# Changing a nanobody against HypA, one residue at a time

The target was the hydrogenase maturation factor HypA from Gammaproteobacteria.

Target sequence: MHELSLCRALIDQLQQQAAVSGFSRVTQIWLEVGVLAAVVPEAMQFGFEAASHGTLAQGAQLHIIRLPAEAYCRACGVKTDIQQRYQPCPHCGEFQLEVVSGETLSVRELEVE

Starting nanobody, numbered sequentially and not by an antibody scheme: QVQLQESGGGLVQAGGSLRLSCAASGSISSLNEVGWYRQAPGKQRELVAVIKLFSIEYADSVKGRFTISRDNAKNTVYLQMDSLRPEDTAVYYCNAKNFIGGRREYWGQGTQVTVSS

Modelled complex:
Amino acid sequence: MHELSLCRALIDQLQQQAAVSGFSRVTQIWLEVGVLAAVVPEAMQFGFEAASHGTLAQGAQLHIIRLPAEAYCRACGVKTDIQQRYQPCPHCGEFQLEVVSGETLSVRELEVE
Amino acid sequence: QVQLQESGGGLVQAGGSLRLSCAASGSISSLNEVGWYRQAPGKQRELVAVIKLFSIEYADSVKGRFTISRDNAKNTVYLQMDSLRPEDTAVYYCNAKNFIGGRREYWGQGTQVTVSS
């Protein structure tokens, strides 16, 4: 899945929510993006600008909030922040990390008209 | 104002099943996150399952055993709990968040689930 397709899906979901919630325009969007979500923030910004033309989200400001990822090391029992899914534990060096969080892509908040 | 009412809790034997329901006053379809949290005595409240706009998330401890769903026509969120264990004993809380025009959060009063060995 690539960033432009994600932006189109986001805008489709906003259109569906607009019908239910009774708003007609989106002015600001805050997205939470985990570091392990395989999403490039700059590509999301450019993809959003392209996908939003002619939609309720045209001209909306997209705010991307990077969330840290966490993993539990089964070897030493430490919970630690990680940057990559398949990295050694920063504490003990073993490849025993179990990802706990950091794979999300979600809307945190909308401003609408 | 949205009010959330849980039901379906009770006492069940280990290995058994329960289905929790959360009925909302007001339209739950305008809420962007709906979910279940739980709190065992002496522990912090923890996420069990949540429906978000693009995803459904489960705590690792319940994956494969619990299923969250929503029925917007009935204004209800469900938690199907299968293969219950004594460790699942807790008060279960329904939670809903609305992110349109600010972020507002709503909690139910909780329903007790007790899993006996």

All structures and binding outcomes described here were computed, and none was measured.

1. Changing Gly101 to Asp in the binder's CDR3 gave a variant predicted to bind worse, so the starting design remained the current lead. Gly101 had formed a main-chain hydrogen bond with the backbone of Leu110, in a strand of the target. The variant could not be placed reliably, so its contacts were unknown. One possible cause was repulsion between the new carboxylate and the target's Glu109 and Glu111, which flank that leucine.

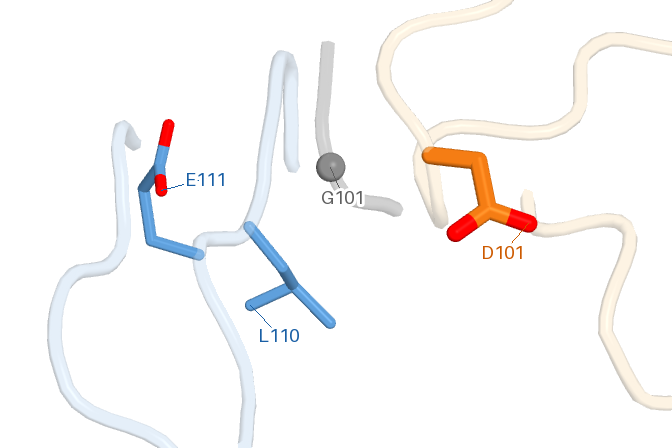
Gly101 to Asp beside target Leu110 and Glu111, with the old residue in gray, the new side chain in orange and target residues in blue. Dashes in these pictures mark polar contacts in a single prediction; the description keeps to bonds found in a majority of the models.

2. With Phe54 changed to Asp in CDR2, predicted affinity fell sharply, and the change was dropped. The phenyl ring had rested against Ala9 and Leu10 on a target helix, whereas the variant had no dependable binding position. A carboxylate is costly to bury against nonpolar side chains, which suggested that this patch needed a hydrophobic partner.

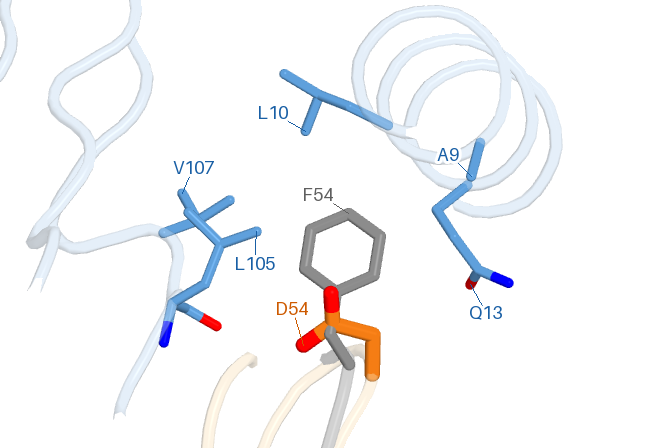
Phe54 to Asp, with the variant laid onto the earlier design's pose, beside target Ala9, Leu10, Gln13, Leu105 and Val107.

3. The variant carrying Gly102 to Lys in CDR3 was expected to be a weaker binder and was set aside. The glycine backbone had hydrogen-bonded to target Glu109. Although lysine could in principle pair with that acid, no trustworthy complex emerged. The long side chain may have been hard to accommodate at this point in the loop.

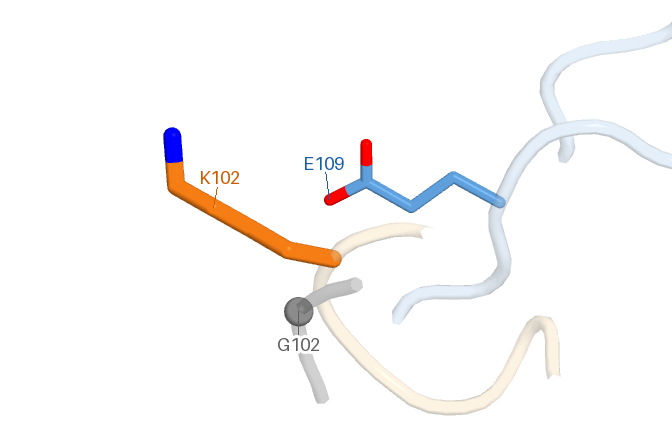
Gly102 to Lys, shown with target Glu109.

4. Changing Gly101 to Asn in CDR3 raised predicted affinity, and this variant became the current lead. Asparagine kept the main-chain bond to target Leu110 and added a hydrogen bond to the backbone of target Val112. Elsewhere, binder Arg103 settled against target Glu109, while binder Leu53 left target Gln13. Asparagine is about the size of aspartate, but its side chain is neutral and can donate hydrogen bonds, which probably explained their opposite outcomes beside this acidic strand.

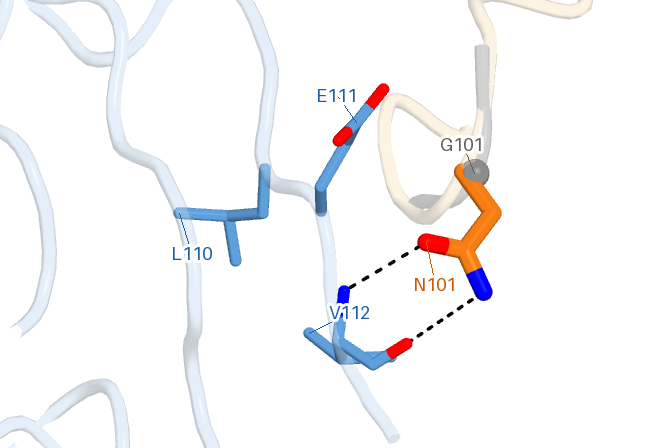
Gly101 to Asn alongside target Leu110, Glu111 and Val112.

5. Ser27 to Arg, in CDR1, left predicted affinity about the same and was not kept. Serine had made no consistent contact, and arginine only grazed target Val20. Binder Leu53 regained target Gln13, while binder Arg103 lost its packing against target Glu109. Position 27 appeared too peripheral for even this much larger side chain to matter.

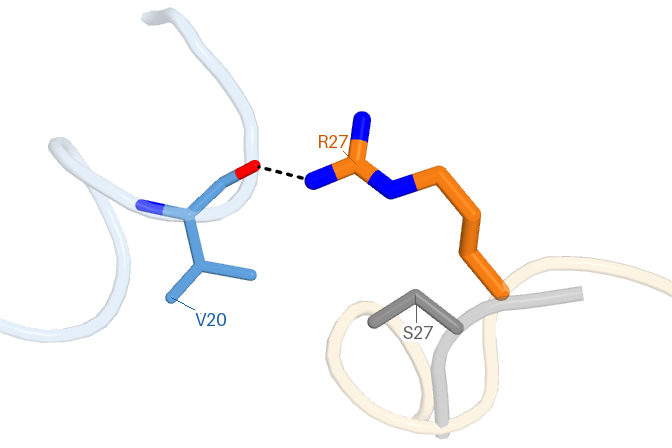
Ser27 to Arg near target Val20.

6. The variant with Leu53 changed to Phe in CDR2 was predicted to bind better and took over as the current lead. Leucine had packed only against Val107 of the target. Phenylalanine kept that contact and also reached Leu10, Gln13 and Leu14 on the target helix, while binder Ile100 gained contact with target Gln17. The larger ring seemed to span the mostly hydrophobic space between helix and strand more fully.

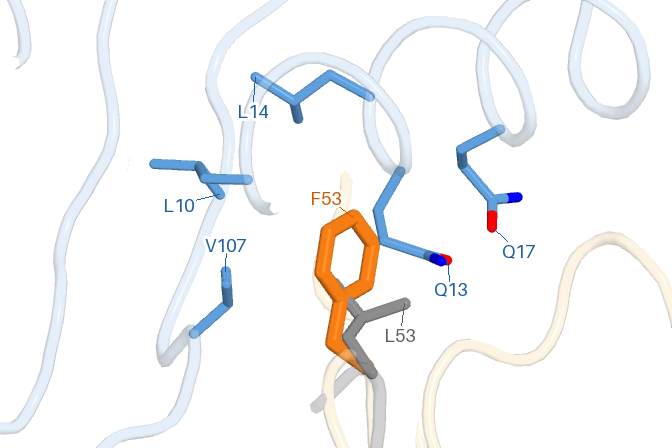
Leu53 to Phe among target Leu10, Gln13, Leu14, Gln17 and Val107.

7. Changing Gly102 to Thr in CDR3 made no appreciable difference to predicted binding, so glycine stayed. The backbone hydrogen bond to target Glu109 gave way to a glancing contact. Binder Phe53 and Phe54 gained packing, but binder Ser29 and Arg103 lost hydrogen bonds to target Gln17 and Arg108, respectively. These effects may have cancelled, and the position evidently tolerated a short side chain better than it had lysine.

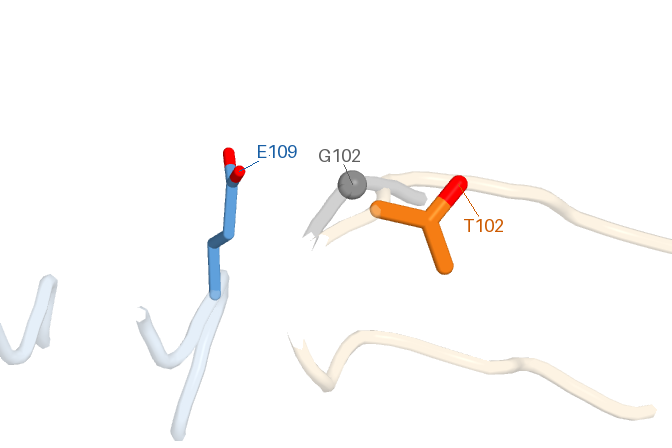
Gly102 to Thr next to target Glu109.

8. Predicted affinity fell when Phe99 was changed to Gln in CDR3, and the current lead stood. The ring had lain along the target strand from Val107 to Leu110. Glutamine preserved the main-chain bond to Leu110 and added hydrogen bonds to the backbone of Val107 and Arg108, but packed only against Arg108. The new bonds apparently did not repay the lost packing, perhaps because polar groups must give up water to form them.

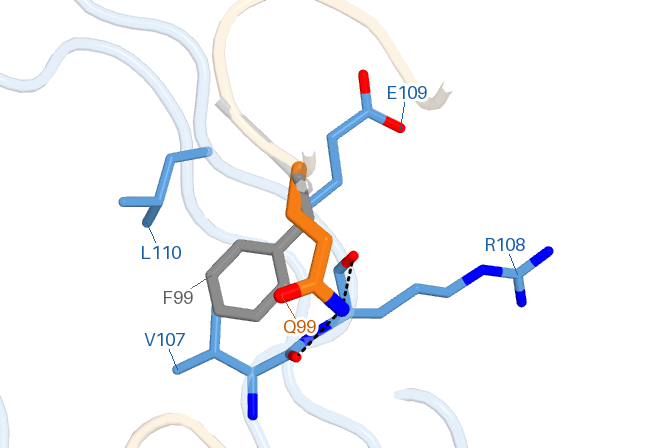
Phe99 to Gln with target Val107, Arg108, Glu109 and Leu110.

9. Asn101 to Leu, in CDR3, was expected to give a much weaker binder and was discarded. Asparagine had bonded to the backbone of target Leu110 and Val112, whereas the leucine variant could not be positioned with confidence. Leucine adds bulk with no side-chain hydrogen bonding, which probably made it a poor neighbor for the strand's polar backbone.

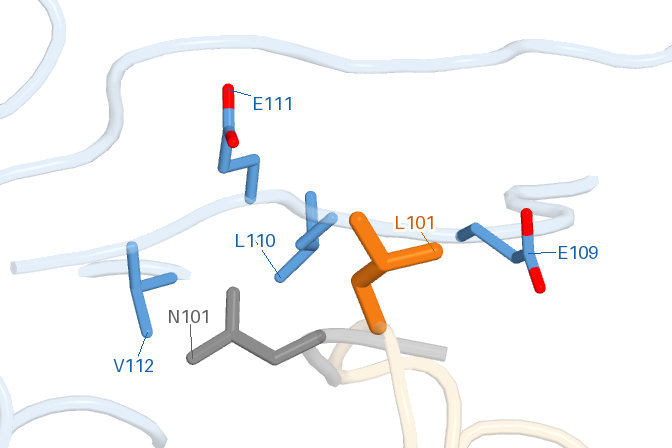
Asn101 to Leu beside target Glu109, Leu110, Glu111 and Val112.

10. With Lys52 changed to Gly in CDR2, the variant was predicted to bind about as well as the current lead, which was retained. Lysine had only brushed target Ser106, and glycine made no lasting contact. Binder Phe54 and Glu57 picked up packing while binder Ser29 and Arg103 lost some, so the lysine seemed to contribute little overall.

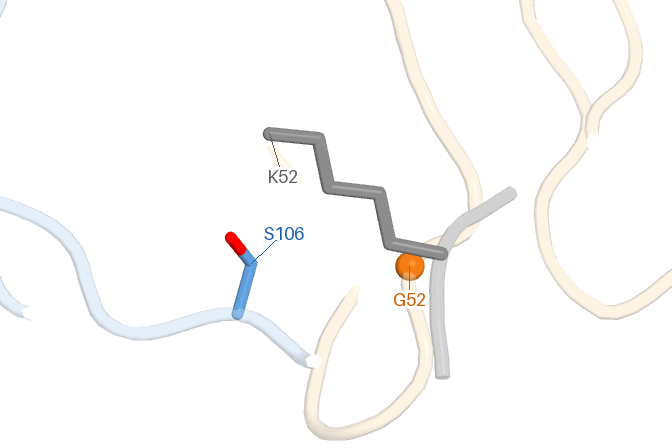
Lys52 to Gly near target Ser106.

11. Predicted affinity rose with Glu33 to Asp in CDR1, and the change was carried forward. Glutamate had scarcely reached target Val107, and the shorter aspartate had no persistent contact, so the residue's own contacts did not explain the gain. Nearby, binder Ser29 bonded to target Gln17 through its side chain instead of its backbone, and binder Ser30 and Leu31 engaged target Gln13. Some packing on target Val20 and Leu14 was lost. The benefit may have come from a better seating of CDR1 on the helix.

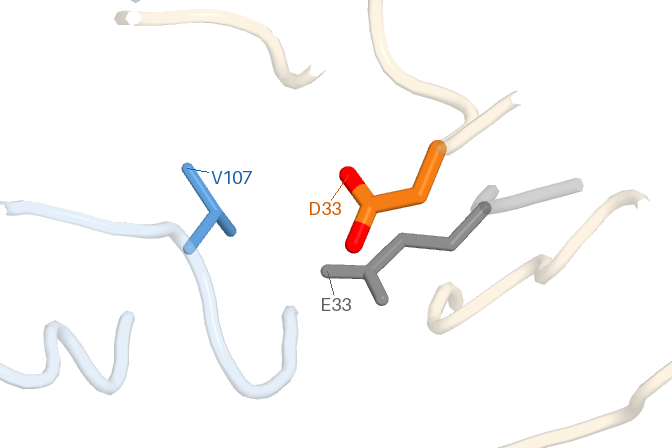
Glu33 to Asp, shown with target Val107.

12. Changing Ile100 to Phe in CDR3 produced a variant expected to be a stronger binder, and it became the current lead. Isoleucine had touched Leu110 and Val112 of the target. Phenylalanine held these and extended to the target's Leu14, Gln17 and Phe23, while binder Leu31 exchanged target Gln17 for Leu110. As at position 53, an aromatic ring appeared to bridge helix and strand better than a smaller aliphatic group.

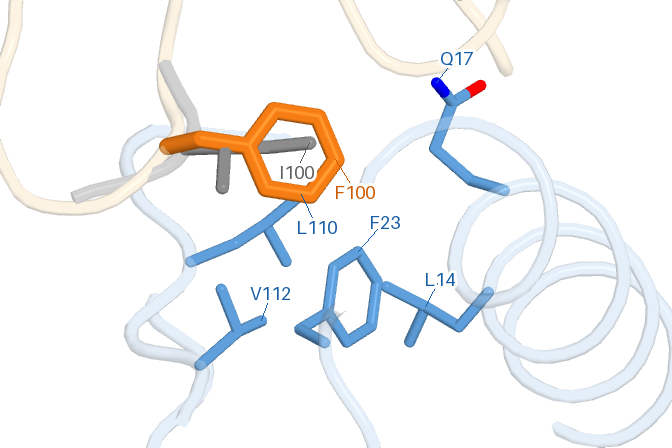
Ile100 to Phe among target Leu14, Gln17, Phe23, Leu110 and Val112.

13. The variant with Leu31 changed to Ser in CDR1 was predicted to bind far worse and was not kept. Leucine had nestled against target Gln13, Leu14 and Leu110, but serine made only a faint contact with target Gln17. Binder Ser29 and Ser30 also lost their hydrogen bonds to the helix, although binder Phe53 gained packing. Leu31 probably served as a hydrophobic anchor that held its polar neighbors in place.

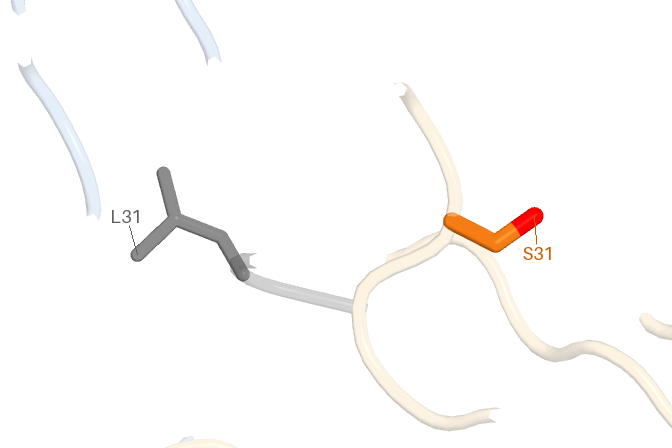
Leu31 to Ser, with the old binder laid onto the new pose and no target residue close enough to be drawn.

14. Ser29 to Asn, in CDR1, left predicted affinity essentially unchanged, and serine was retained. Both residues hydrogen-bonded to target Gln17 and packed against it, though binder Phe100 lost its contact with that glutamine in the variant. Either small, neutral polar side chain seemed able to fill this role.

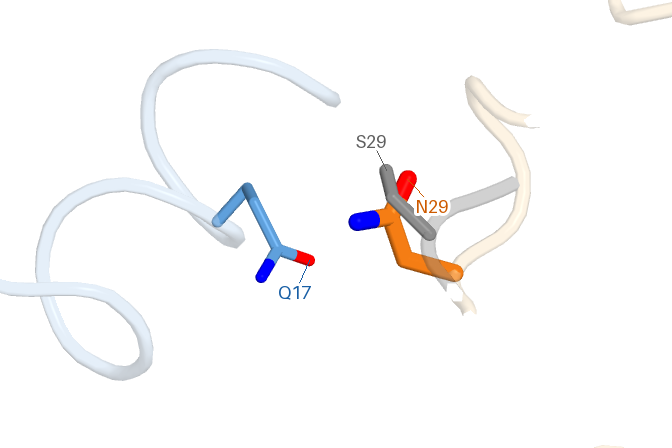
Ser29 to Asn next to target Gln17.

15. Changing Phe53 to Asp in CDR2 lowered predicted affinity greatly, so the current lead was unchanged. In that design the ring covered target Ala9, Leu10 and Gln13. Aspartate hydrogen-bonded to Gln13 and touched both it and target Val107, but the binder shifted, and its Ser29 and Ser30 lost their bonds to the helix. As at position 54, a charged group appeared to be a poor substitute for a ring on this largely nonpolar surface.

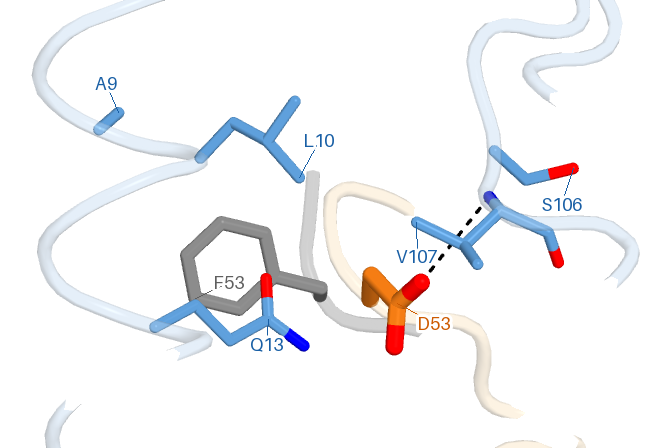
Phe53 to Asp with target Ala9, Leu10, Gln13, Ser106 and Val107.

16. The Ser29 to Asp variant, altered in CDR1, was expected to be a far weaker binder and was dropped. Serine's side-chain bond and packing with target Gln17 were replaced by a bond from the binder's backbone alone. Binder Ser30 lost its bond to target Gln13, and binder Leu31 came away from target Gln13 and Leu14. Since the similarly sized asparagine had been tolerated, the negative charge was the likely cause.

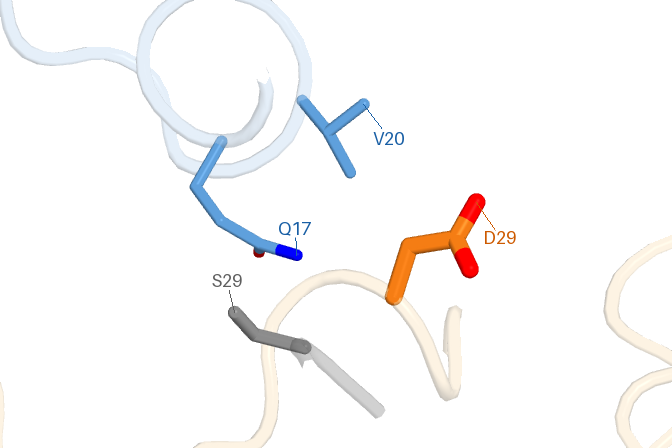
Ser29 to Asp beside target Gln17 and Val20.

17. With Phe99 changed to Tyr in CDR3, the variant was predicted to bind much worse, and phenylalanine stayed. Local contacts did not account for this: tyrosine kept the packing on target Val107, Arg108 and Glu109 and the main-chain bond to Leu110, and even packed against Leu110. However, binder Ser29 and Ser30 lost their bonds to the helix, while binder Phe53 gained contacts. Making room for the hydroxyl may have disturbed the fit of CDR1.

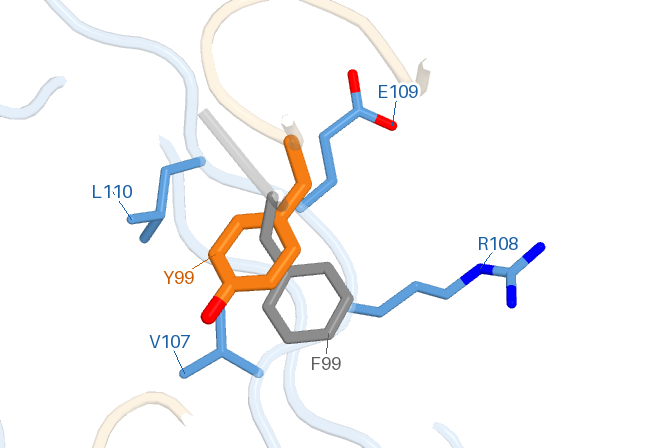
Phe99 to Tyr alongside target Val107, Arg108, Glu109 and Leu110.

18. Predicted affinity fell steeply with Phe100 to Gln in CDR3, and the change was not adopted. Glutamine hydrogen-bonded to target Ser21 and still touched target Phe23 and Leu110, but no longer packed against the target's Leu14, Gln17 or Val112. The hydrogen bonds from binder Ser29 and Ser30 disappeared again. Taken with the isoleucine comparison, this suggested a site suited to a large nonpolar side chain.

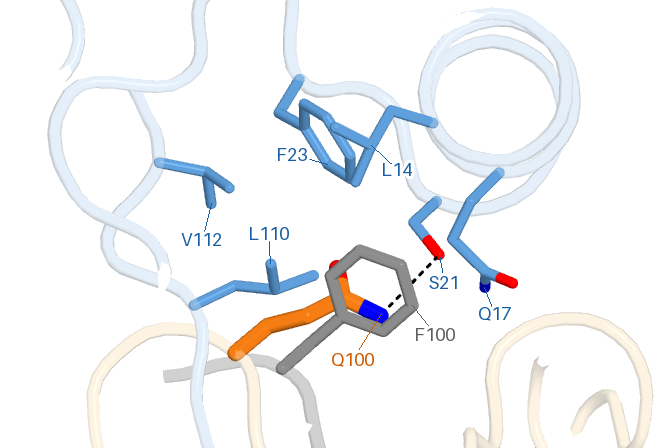
Phe100 to Gln among target Leu14, Gln17, Ser21, Phe23, Leu110 and Val112.

19. Changing Phe99 to Pro in CDR3 gave a variant expected to be a much weaker binder, which was set aside. The main-chain bond to target Leu110 survived, but packing along the target strand shrank to Glu109 alone. Binder Leu31 also lost target Leu14 and Leu110, and binder Phe53 lost target Ala9. Proline probably covered too little of the strand, and its constrained backbone may have distorted the loop.

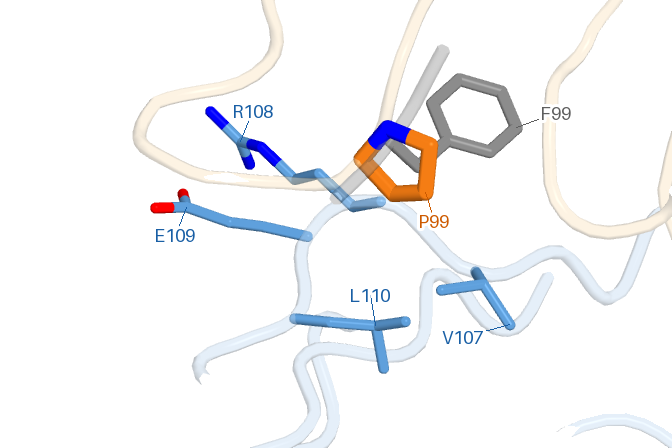
Phe99 to Pro with target Val107, Arg108, Glu109 and Leu110.

The best design overall was variant 12, which combined Glu33 to Asp, Leu53 to Phe, Ile100 to Phe and Gly101 to Asn. It was predicted to bind far better than the starting nanobody, and its interface was modelled with confidence.

Final sequence: QVQLQESGGGLVQAGGSLRLSCAASGSISSLNDVGWYRQAPGKQRELVAVIKFFSIEYADSVKGRFTISRDNAKNTVYLQMDSLRPEDTAVYYCNAKNFFNGRREYWGQGTQVTVSS

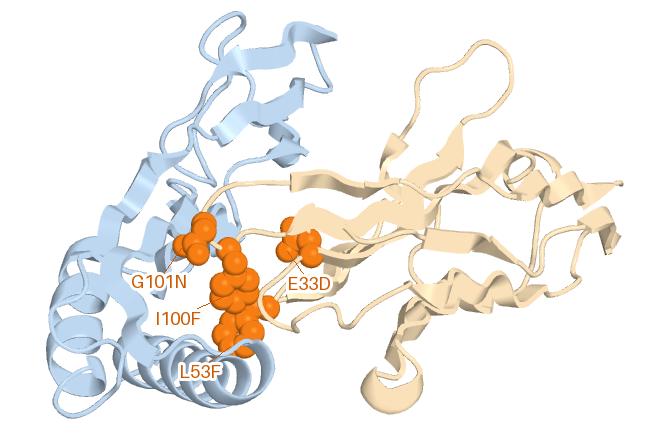
The whole final complex, with the target in pale blue, the binder in pale orange and the side chains that differ from the start as orange spheres.

The predictions favored a binder that covered the hydrophobic surface between HypA's helix and strand with large nonpolar side chains. Binder Phe53 lay on target Ala9, Leu10 and Gln13, and binder Phe54 on target Leu6, Leu105 and Val107. Binder Leu31 and Phe100 each bridged target Leu14 and Leu110. Along the strand, binder position 99 did best with phenylalanine, and even tyrosine was strongly disfavored.

Around this core, the predictions favored small, neutral hydrogen-bonding residues: binder Asn101 against the backbone of target Leu110 and Val112, and serine or asparagine at binder position 29 against target Gln17. Binder Ser30, Gly102 and Arg103 supplied further hydrogen bonds. Aspartate was preferred to glutamate at binder position 33, apparently indirectly, while positions 27 and 52 were indifferent to the changes tried.

The changes to avoid in the binder were aspartate at 29, 53, 54 or 101, leucine at 101, lysine at 102, proline at 99, and polar replacements for the anchors at 31, 99 and 100. Wherever an aromatic anchor was traded for a new hydrogen bond, predicted affinity fell.